Client: The target is uncharacterized protein RP549 from Rickettsia prowazekii.

Target sequence: MKEKNILFFFSFLINYLDNLSKNFCFRDYISFELNLLAETGYKLDLTKCCVSHVTTDLTYVSPKSARALSYKVGKPYRDKLLILPKFLLAKDSEITLEEKKQALTLTNYFFNRYLFHNNRQVKAREEFIEYITNI

Starting nanobody: EVQLVESGGRLVRTGGSLRLSCAASGYTFSLYPMGWFRQAPGKEREVVAAISMSGSSTWYADSVKGRFTISRDNAKNTVYLQMNSLKPEDTAVYYCARGFLEVHGFGNSDWYDYWGQGTQVTVSS

Backbone model:
């Protein structure tokens, strides 16, 4: 168990709750989660396709490598890949309900695999997310 | 509203040192990575240093590696740039900027969404 990572996560949650009554922003929350994964050594790499090295048409994330894949490379394996929601590739795009679900599926996978080591931590995050997002 | 206010820019001699500060307000400072940009006369604005939200990871442009050190104090909502061994080429307006996604790399200016007004640093012979 990485005790430092757990304390870091909870300290950021406390700060986030301090601002909850002001404005909830889904983009900020997902950015926080992705940045936390990066801080703990589990950085996703969304800069380019990890196979073809193209920087465009990034559509999937490999659950094994945490790296992006283009549509062309990833399409034959899409049942085994996570979806890369479009709003993570453009800083001012609107976020659809489907994109919110895709983003939470993405971060849920990496938190549960790498950061959380018991069901209590997993369930605590799930309850928190349901509370702030109604998803 | 997000506000970033830089301070500490002044005239210094070549080889001198200077510390810039950036006071952040209007958002939860500790949840965002931060960067320092600079813009010299007639040149495009460039990122020179960046720091993760906890301060555990840093990034530097090649032109400043070993001379500049970025740091942050999340209790004071402040990011700093310690500049040592200053050269005339470091003369620029320095901007503090808020990043929002570390997964695209710290050196990519597209992933910063707010800038301060800037502070002038002038390095003389």
């Amino acid at each position: 168990m990485k005790e430092k990572n757990i304390l870091f996560f909870f300290s950021f949650l406390i700060n986030y709750l301090d601002n909850l009554s002001k404005n909830f922003c889904f983009r900020d929350y997902i950015s926080f989660e992705l940045n936390l994964l990066a801080e703990t050594g589990y950085k996703l790499d969304l800069t380019k396709c990890c196979v073809s090295h193209v920087t465009t048409d990034l559509t999937y994330v490999s659950p094994k490598s945490a790296r992006a894949l283009s549509y062309k490379v990833g399409k034959p394996y899409r049942d085994k890949l996570l979806i890369l929601p479009k709003f993570l590739l453009a800083k001012d795009s609107e976020i659809t309900l489907e994109e919110k679900k895709q983003a939470l599926t993405l971060t849920n996978y990496f938190f549960n695999r790498y950061l959380f080591h018991n069901n209590r931590q997993v369930k605590a995050r799930e309850e928190f997310i349901e509370y702030i997002t109604n998803i | 509203e997000v506000q970033l206010v830089e301070s500490g820019g002044r005239l210094v001699r070549t080889g001198g040192s200077l510390r810039l500060s950036c006071a952040a307000s209007g958002y939860t400072f500790s949840l965002y990575p931060m960067g320092w940009f600079r813009q010299a006369p007639g040149k495009e604005r460039e990122v020179v240093a960046a720091i993760s939200m906890s301060g555990s990871s840093t990034w530097y442009a090649d032109s400043v590696k070993g001379r500049f050190t970025i740091s942050r104090d999340n209790a004071k909502n402040t990011v700093y740039l310690q500049m040592n061994s200053l050269k005339p080429e470091d003369t620029a307006v320095y901007y503090c900027a808020r990043g929002f996604l570390e997964v695209h790399g710290f050196g990519n200016s597209d992933w910063y969404d707010y800038w301060g007004q800037g502070t002038q640093v002038t390095v003389s012979s």

Consultant: Every structure and change in binding discussed here is predicted, not measured.

Client: With F100->W in the binder's CDR3, would you call the result a stronger or weaker binder?

Consultant: Neither; predicted binding is comparable. Neither version settles into a reliable pose, so there are no contacts to compare. The starting sequence remains the working design.

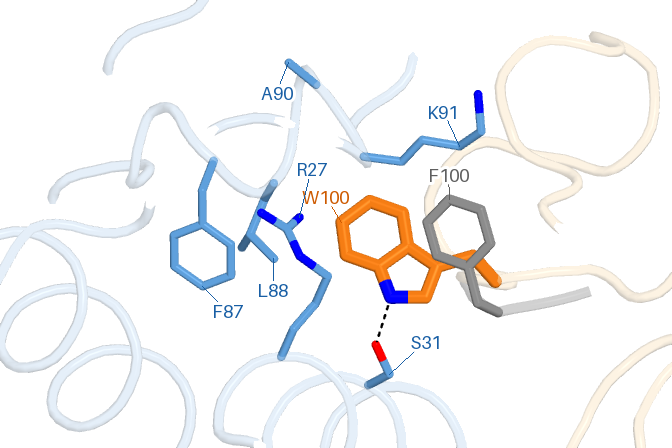
F100->W, with the old side chain in gray, the new in orange, and target residues including R27, F87 and K91 in blue. Dashes in these pictures mark polar contacts in a single prediction; only those that persist from model to model count as bonds in the text.

Client: Is binding impaired by E102->G/H104->R, both in CDR3?

Consultant: Yes, it is predicted to be, and the pair is dropped. It makes the loop more positive and probably more flexible, but without a dependable pose the cause stays unknown.

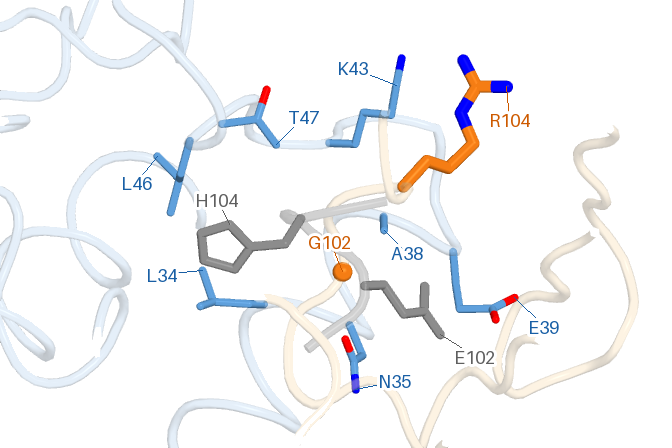
E102->G/H104->R, with target residues including N35, E39 and K43.

Client: Would L31->Y/F100->D, in CDR1 and CDR3, be worth keeping?

Consultant: No, predicted binding declines. CDR1 gains a ring while CDR3 trades one for an acid, but the binder's placement is still uncertain and neither substitution can be singled out.

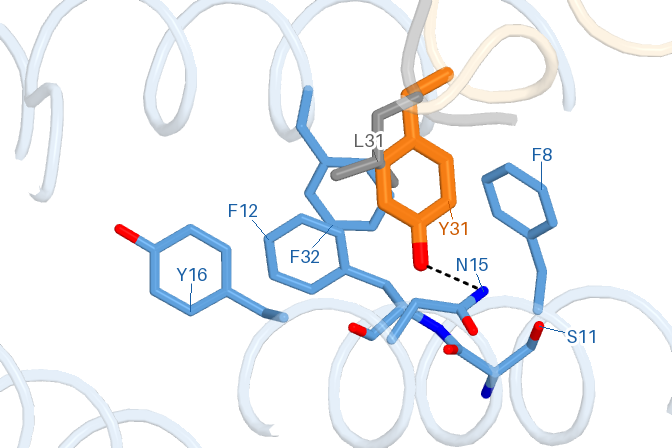
L31->Y, with target residues including F8, F12 and F32.

Client: Does L31->T/F100->W help or hurt?

Consultant: It helps greatly in the prediction and becomes the working design, now with a well-defined pose. The binder's T31 rests against target F12 and F32, while its W100 lies against target R27, F87 and K91 and hydrogen-bonds to S31. Both use their backbones to bond to target N35. Since the tryptophan alone changes little, threonine makes the difference in its presence; whether threonine would suffice alone is untested.

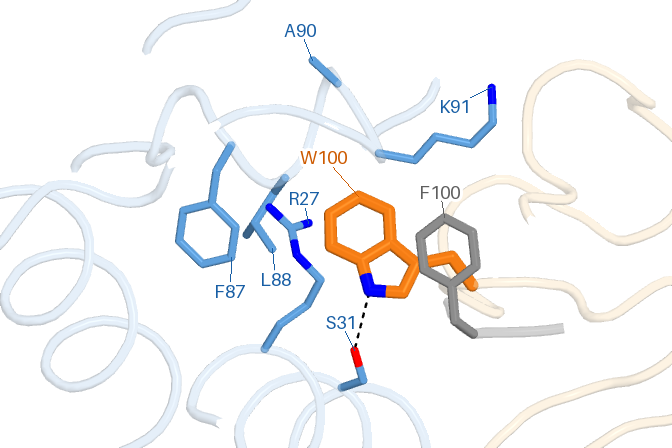
F100->W, with target residues including R27, S31, F87 and K91.

Client: Does S54->K in CDR2 compromise binding relative to the working design?

Consultant: Probably, according to the prediction, so serine stays. Serine hydrogen-bonds to target E39 through both backbone and side chain. Lysine keeps the backbone bond and reaches target N5 and F8, but gives up the side-chain bond to E39. A well-placed hydroxyl may suit this acid better than a long, flexible positive group.

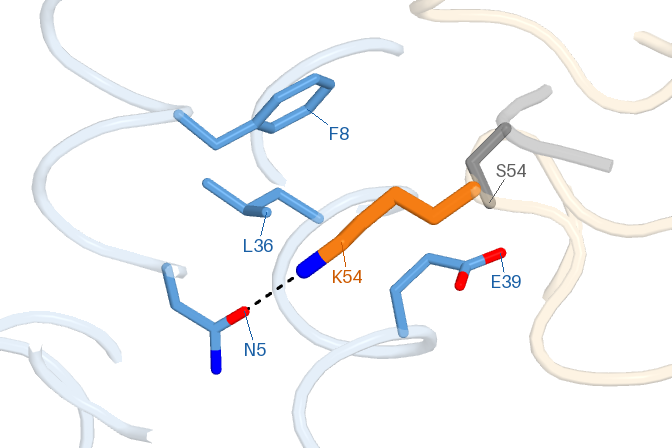
S54->K, with target N5, F8, L36 and E39.

Client: Does T31->Y make a stronger or weaker binder?

Consultant: Neither; computed binding is about the same, and threonine stays. Tyrosine adds target F8 to the contacts with F12 and F32, but loses the backbone bond to N35. This aromatic patch apparently has room for a ring, with gains and losses roughly cancelling.

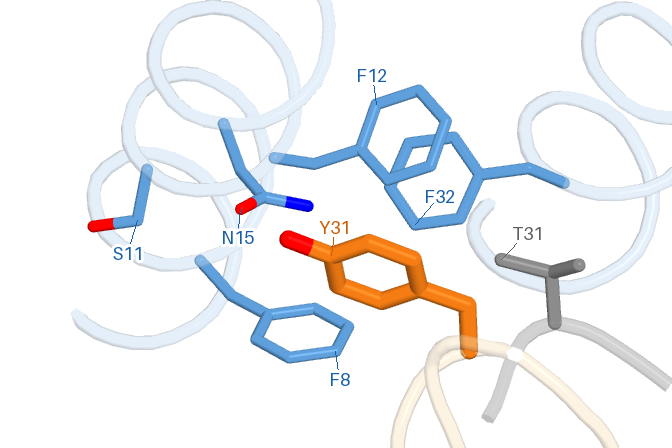
T31->Y, with target residues including F8, F12 and F32.

Client: Is binding impaired by M53->S in CDR2?

Consultant: No, it is preserved in the model, though with no gain methionine is retained. Serine gives up contact with target F32, N35 and L36, keeps the backbone bond to E39 and adds a side-chain bond to it. That bond, or new contacts made by the binder's T28, may offset the lost packing.

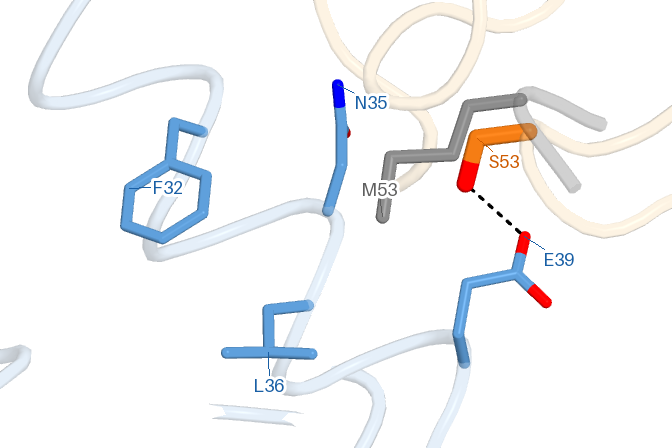
M53->S, with target F32, N35, L36 and E39.

Client: If W111->Y in CDR3 were adopted, would it be worth keeping?

Consultant: No, binding is expected to decline. Tryptophan spans target L89 and K91, whereas tyrosine reaches only L89, suggesting that this target loop favors the broader ring. The binder's T31 also loses its backbone bond to target N35.

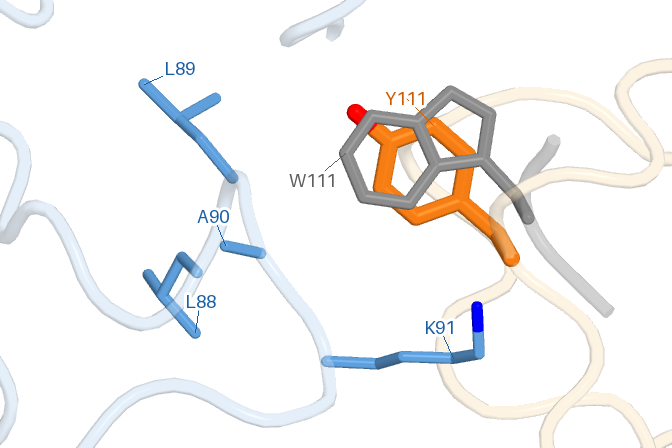
W111->Y, with target L88, L89, A90 and K91.

Client: Does T31->W/W100->Y help or hurt?

Consultant: It hurts predicted binding badly and is discarded. At binder position 31, tryptophan keeps threonine's contacts and adds target D28. At position 100, tyrosine still lies against target R27 and K91, but its hydrogen bonds go to R27 and the F87 backbone instead of S31 and N35. Either the added bulk or the rearranged bonding could be responsible; this step cannot separate them.

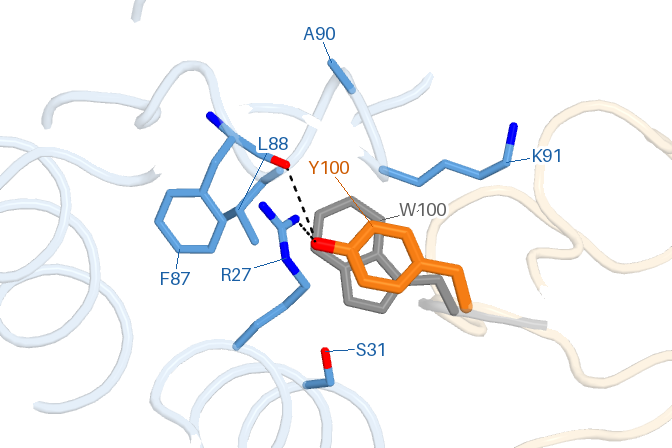
W100->Y, with target residues including R27, S31, F87 and K91.

Client: Does L101->W/D113->A, both in CDR3, compromise binding?

Consultant: Yes, severely in the prediction, so both original residues stay. The binder's L101 nestles among target S31, L34 and L88, while its D113 only grazes target K91. After the change no reliable pose remains. Tryptophan may be too large for leucine's space, though the alanine could also contribute.

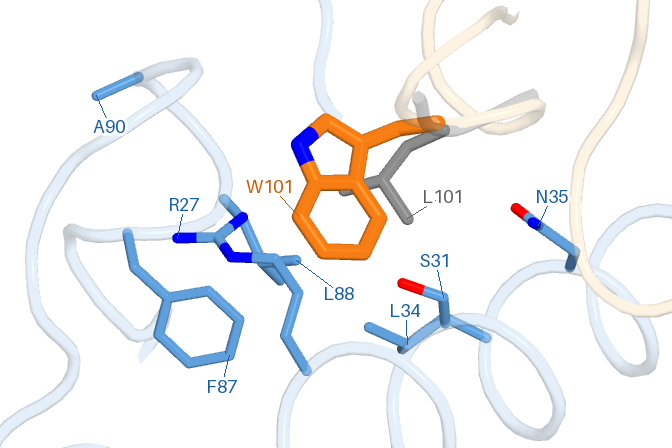
L101->W, with target residues including S31, L34 and L88.

Client: With S54->T, is the binder stronger or weaker?

Consultant: Stronger, as modelled, and this becomes the working design. Threonine keeps serine's backbone and side-chain bonds to target E39 and adds close contact with F8 and E39. Lysine also reaches F8, so the likely advantage is gaining that packing while retaining the hydroxyl.

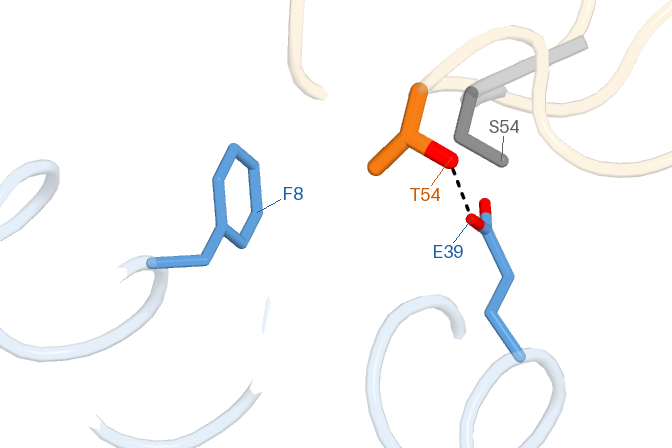
S54->T, with target F8 and E39.

Client: Is binding impaired by H104->S in CDR3?

Consultant: Yes, predicted binding falls, and histidine stays. Histidine hydrogen-bonds to the backbone of target L88. Serine instead pairs backbone to backbone with target L44 and touches D45, while the binder's W100 loses contact with target L88 and K91 and its bond to N35. Histidine may therefore help hold CDR3 in position.

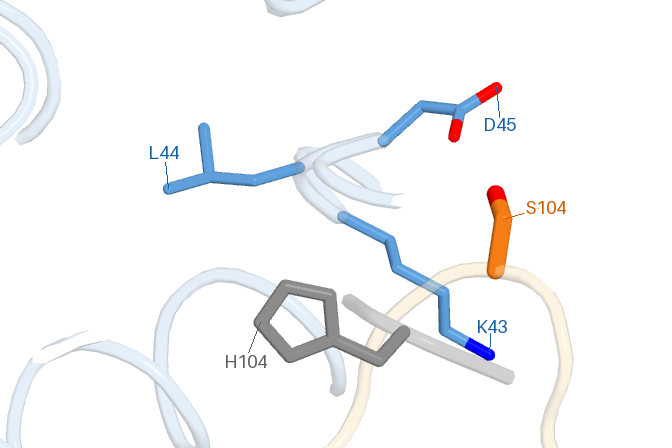
H104->S, with the old binder laid onto the new pose beside target K43, L44 and D45.

Client: Would Y32->Q in CDR1 be worth keeping?

Consultant: Yes, computed binding improves, and it joins the working design. Tyrosine lies against target D28 and S31 and hydrogen-bonds to D28. Glutamine bonds to the D28 backbone and to S31, and the binder's R98 gains a salt bridge with target D28. Plausibly, the slimmer amide satisfies the helix's polar groups while leaving the acid free for arginine.

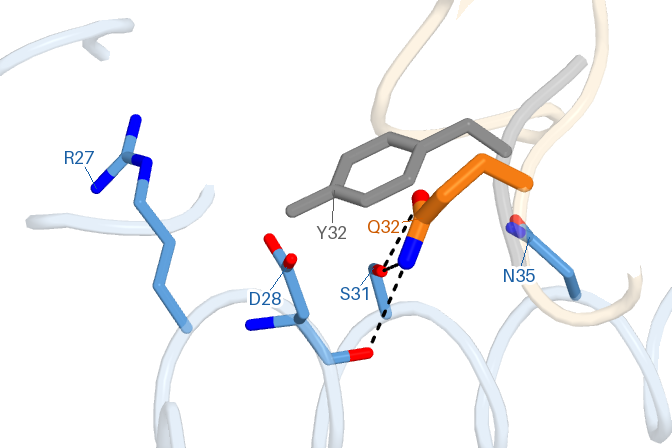
Y32->Q, with target R27, D28, S31 and N35.

Client: Does S30->M in CDR1 help or hurt?

Consultant: It helps predicted binding and is carried forward. Serine only brushes target F8, whereas methionine settles against F8 and F12. A long, flexible, sulfur-bearing chain suits aromatic rings and probably covers more of this nonpolar patch. The binder's M53 also gains contact with target F8.

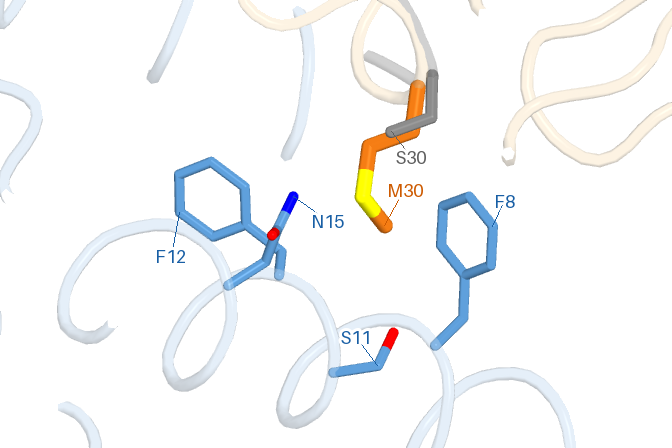
S30->M, with target F8, S11, F12 and N15.

Client: Does L101->V compromise binding relative to that design?

Consultant: Yes, the predicted loss is large, so leucine stays. Leucine touches target S31, L34 and L88, while valine touches only S31 and loses the backbone bond to it. Valine seems too short to reach the target's leucines. The binder's S52 also loses its hold on target E39.

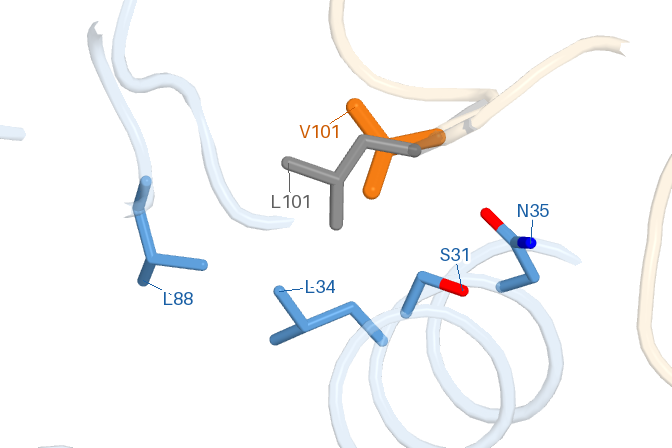
L101->V, with target S31, L34, N35 and L88.

Client: Would M30->L give a stronger or weaker binder?

Consultant: Weaker, by prediction, and methionine is kept. Leucine loses target F12 and only skims F8, much like the original serine. Being hydrophobic appears insufficient here without methionine's reach.

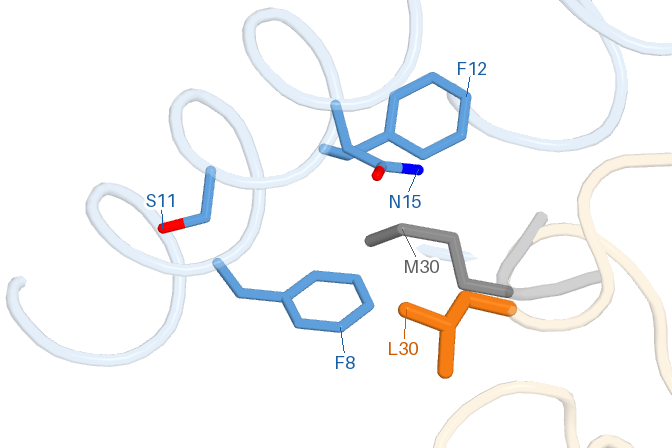
M30->L, with target F8, S11, F12 and N15.

Client: Is binding impaired by Q32->K?

Consultant: Yes, in the model it is, so glutamine stays. Lysine keeps the bond to target S31 and replaces the bond to the D28 backbone with a salt bridge to that residue. However, the binder's R98 loses its own bridge to target D28, so lysine seems merely to displace an existing partner.

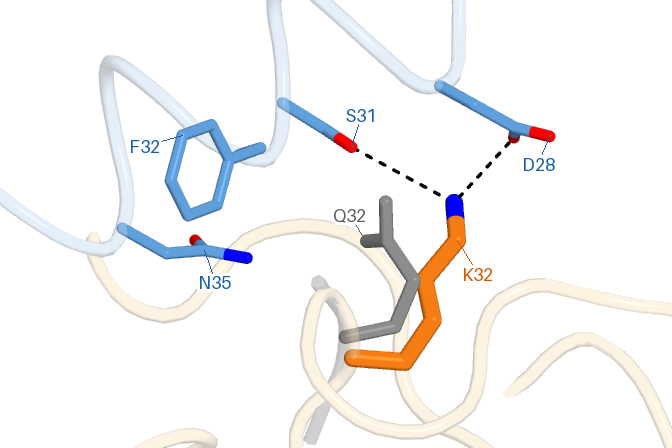
Q32->K, with target D28, S31, F32 and N35.

Client: Would M53->W be worth adopting?

Consultant: No, expected binding declines. Tryptophan keeps methionine's contacts with target F8, F32, N35 and L36 and adds packing against E39. The cost may lie next door, where the binder's M30 loses target F8 and F12, and its T28 loses F12, as though the bulky ring nudges CDR1 aside.

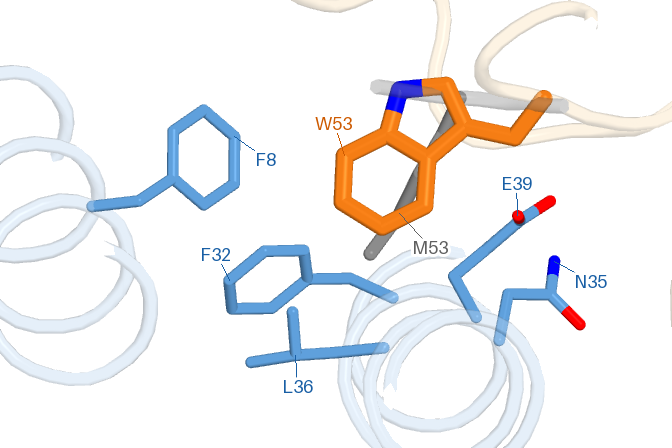
M53->W, with target F8, F32, N35, L36 and E39.

Client: Does T28->G in CDR1 help or hurt?

Consultant: It hurts predicted binding, and threonine stays. Threonine leans on target F12, while glycine makes no lasting contact. The binder's Y27 picks up target F12 and Y16, but its M30 loses F12. Removing the side chain may both cost packing and loosen the loop.

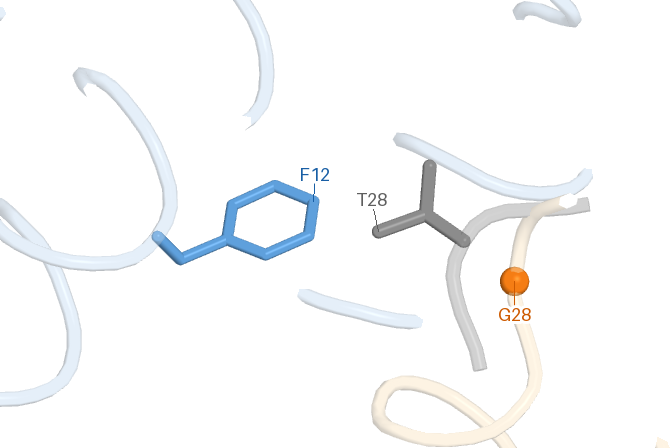
T28->G, with target F12.

Client: Which design comes out best overall?

Consultant: The one carrying S30->M/L31->T/Y32->Q/S54->T/F100->W. It is predicted to bind far better than the start, with a confidently modelled interface.

Final sequence: EVQLVESGGRLVRTGGSLRLSCAASGYTFMTQPMGWFRQAPGKEREVVAAISMTGSSTWYADSVKGRFTISRDNAKNTVYLQMNSLKPEDTAVYYCARGWLEVHGFGNSDWYDYWGQGTQVTVSS

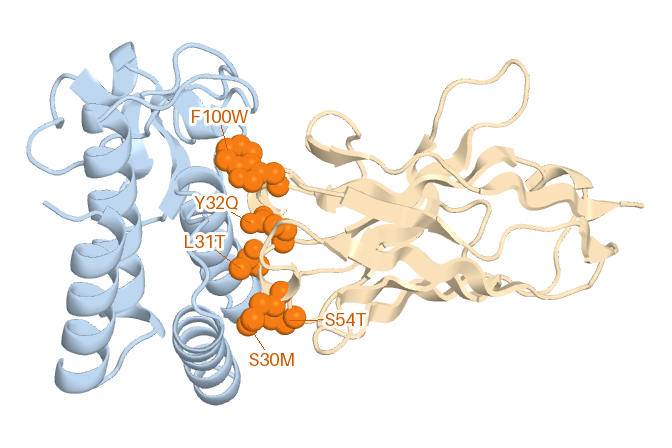
The whole final complex, with the target in pale blue, the binder in pale orange and side chains that differ from the start as orange spheres.

Client: What does this target want from a binder?

Consultant: The predictions favor covering the target's aromatic patch of F8, F12 and F32 with the binder's T28, M30, T31 and M53. Position 30 does best with a long, flexible nonpolar chain, while 31 also tolerates tyrosine and 53 serine.

At the target's acids, they favor well-placed polar partners. Target E39 takes hydroxyls from binder S52, T54 and S56, with threonine adding packing. Target D28 pairs with binder R98, alongside a neutral amide at binder position 32.

In CDR3, they favor W100 and W111 as broad rings against the target's F87 to K91 stretch, L101 reaching target L34 and L88, and H104 bonding to the target's L88 backbone.

They argue against shortening the binder's side chains at 28, 30, 104, 111 and especially 101, against tryptophan at 53, and against lysine at 32 and probably 54. A new contact is best judged together with what it costs the neighboring residues.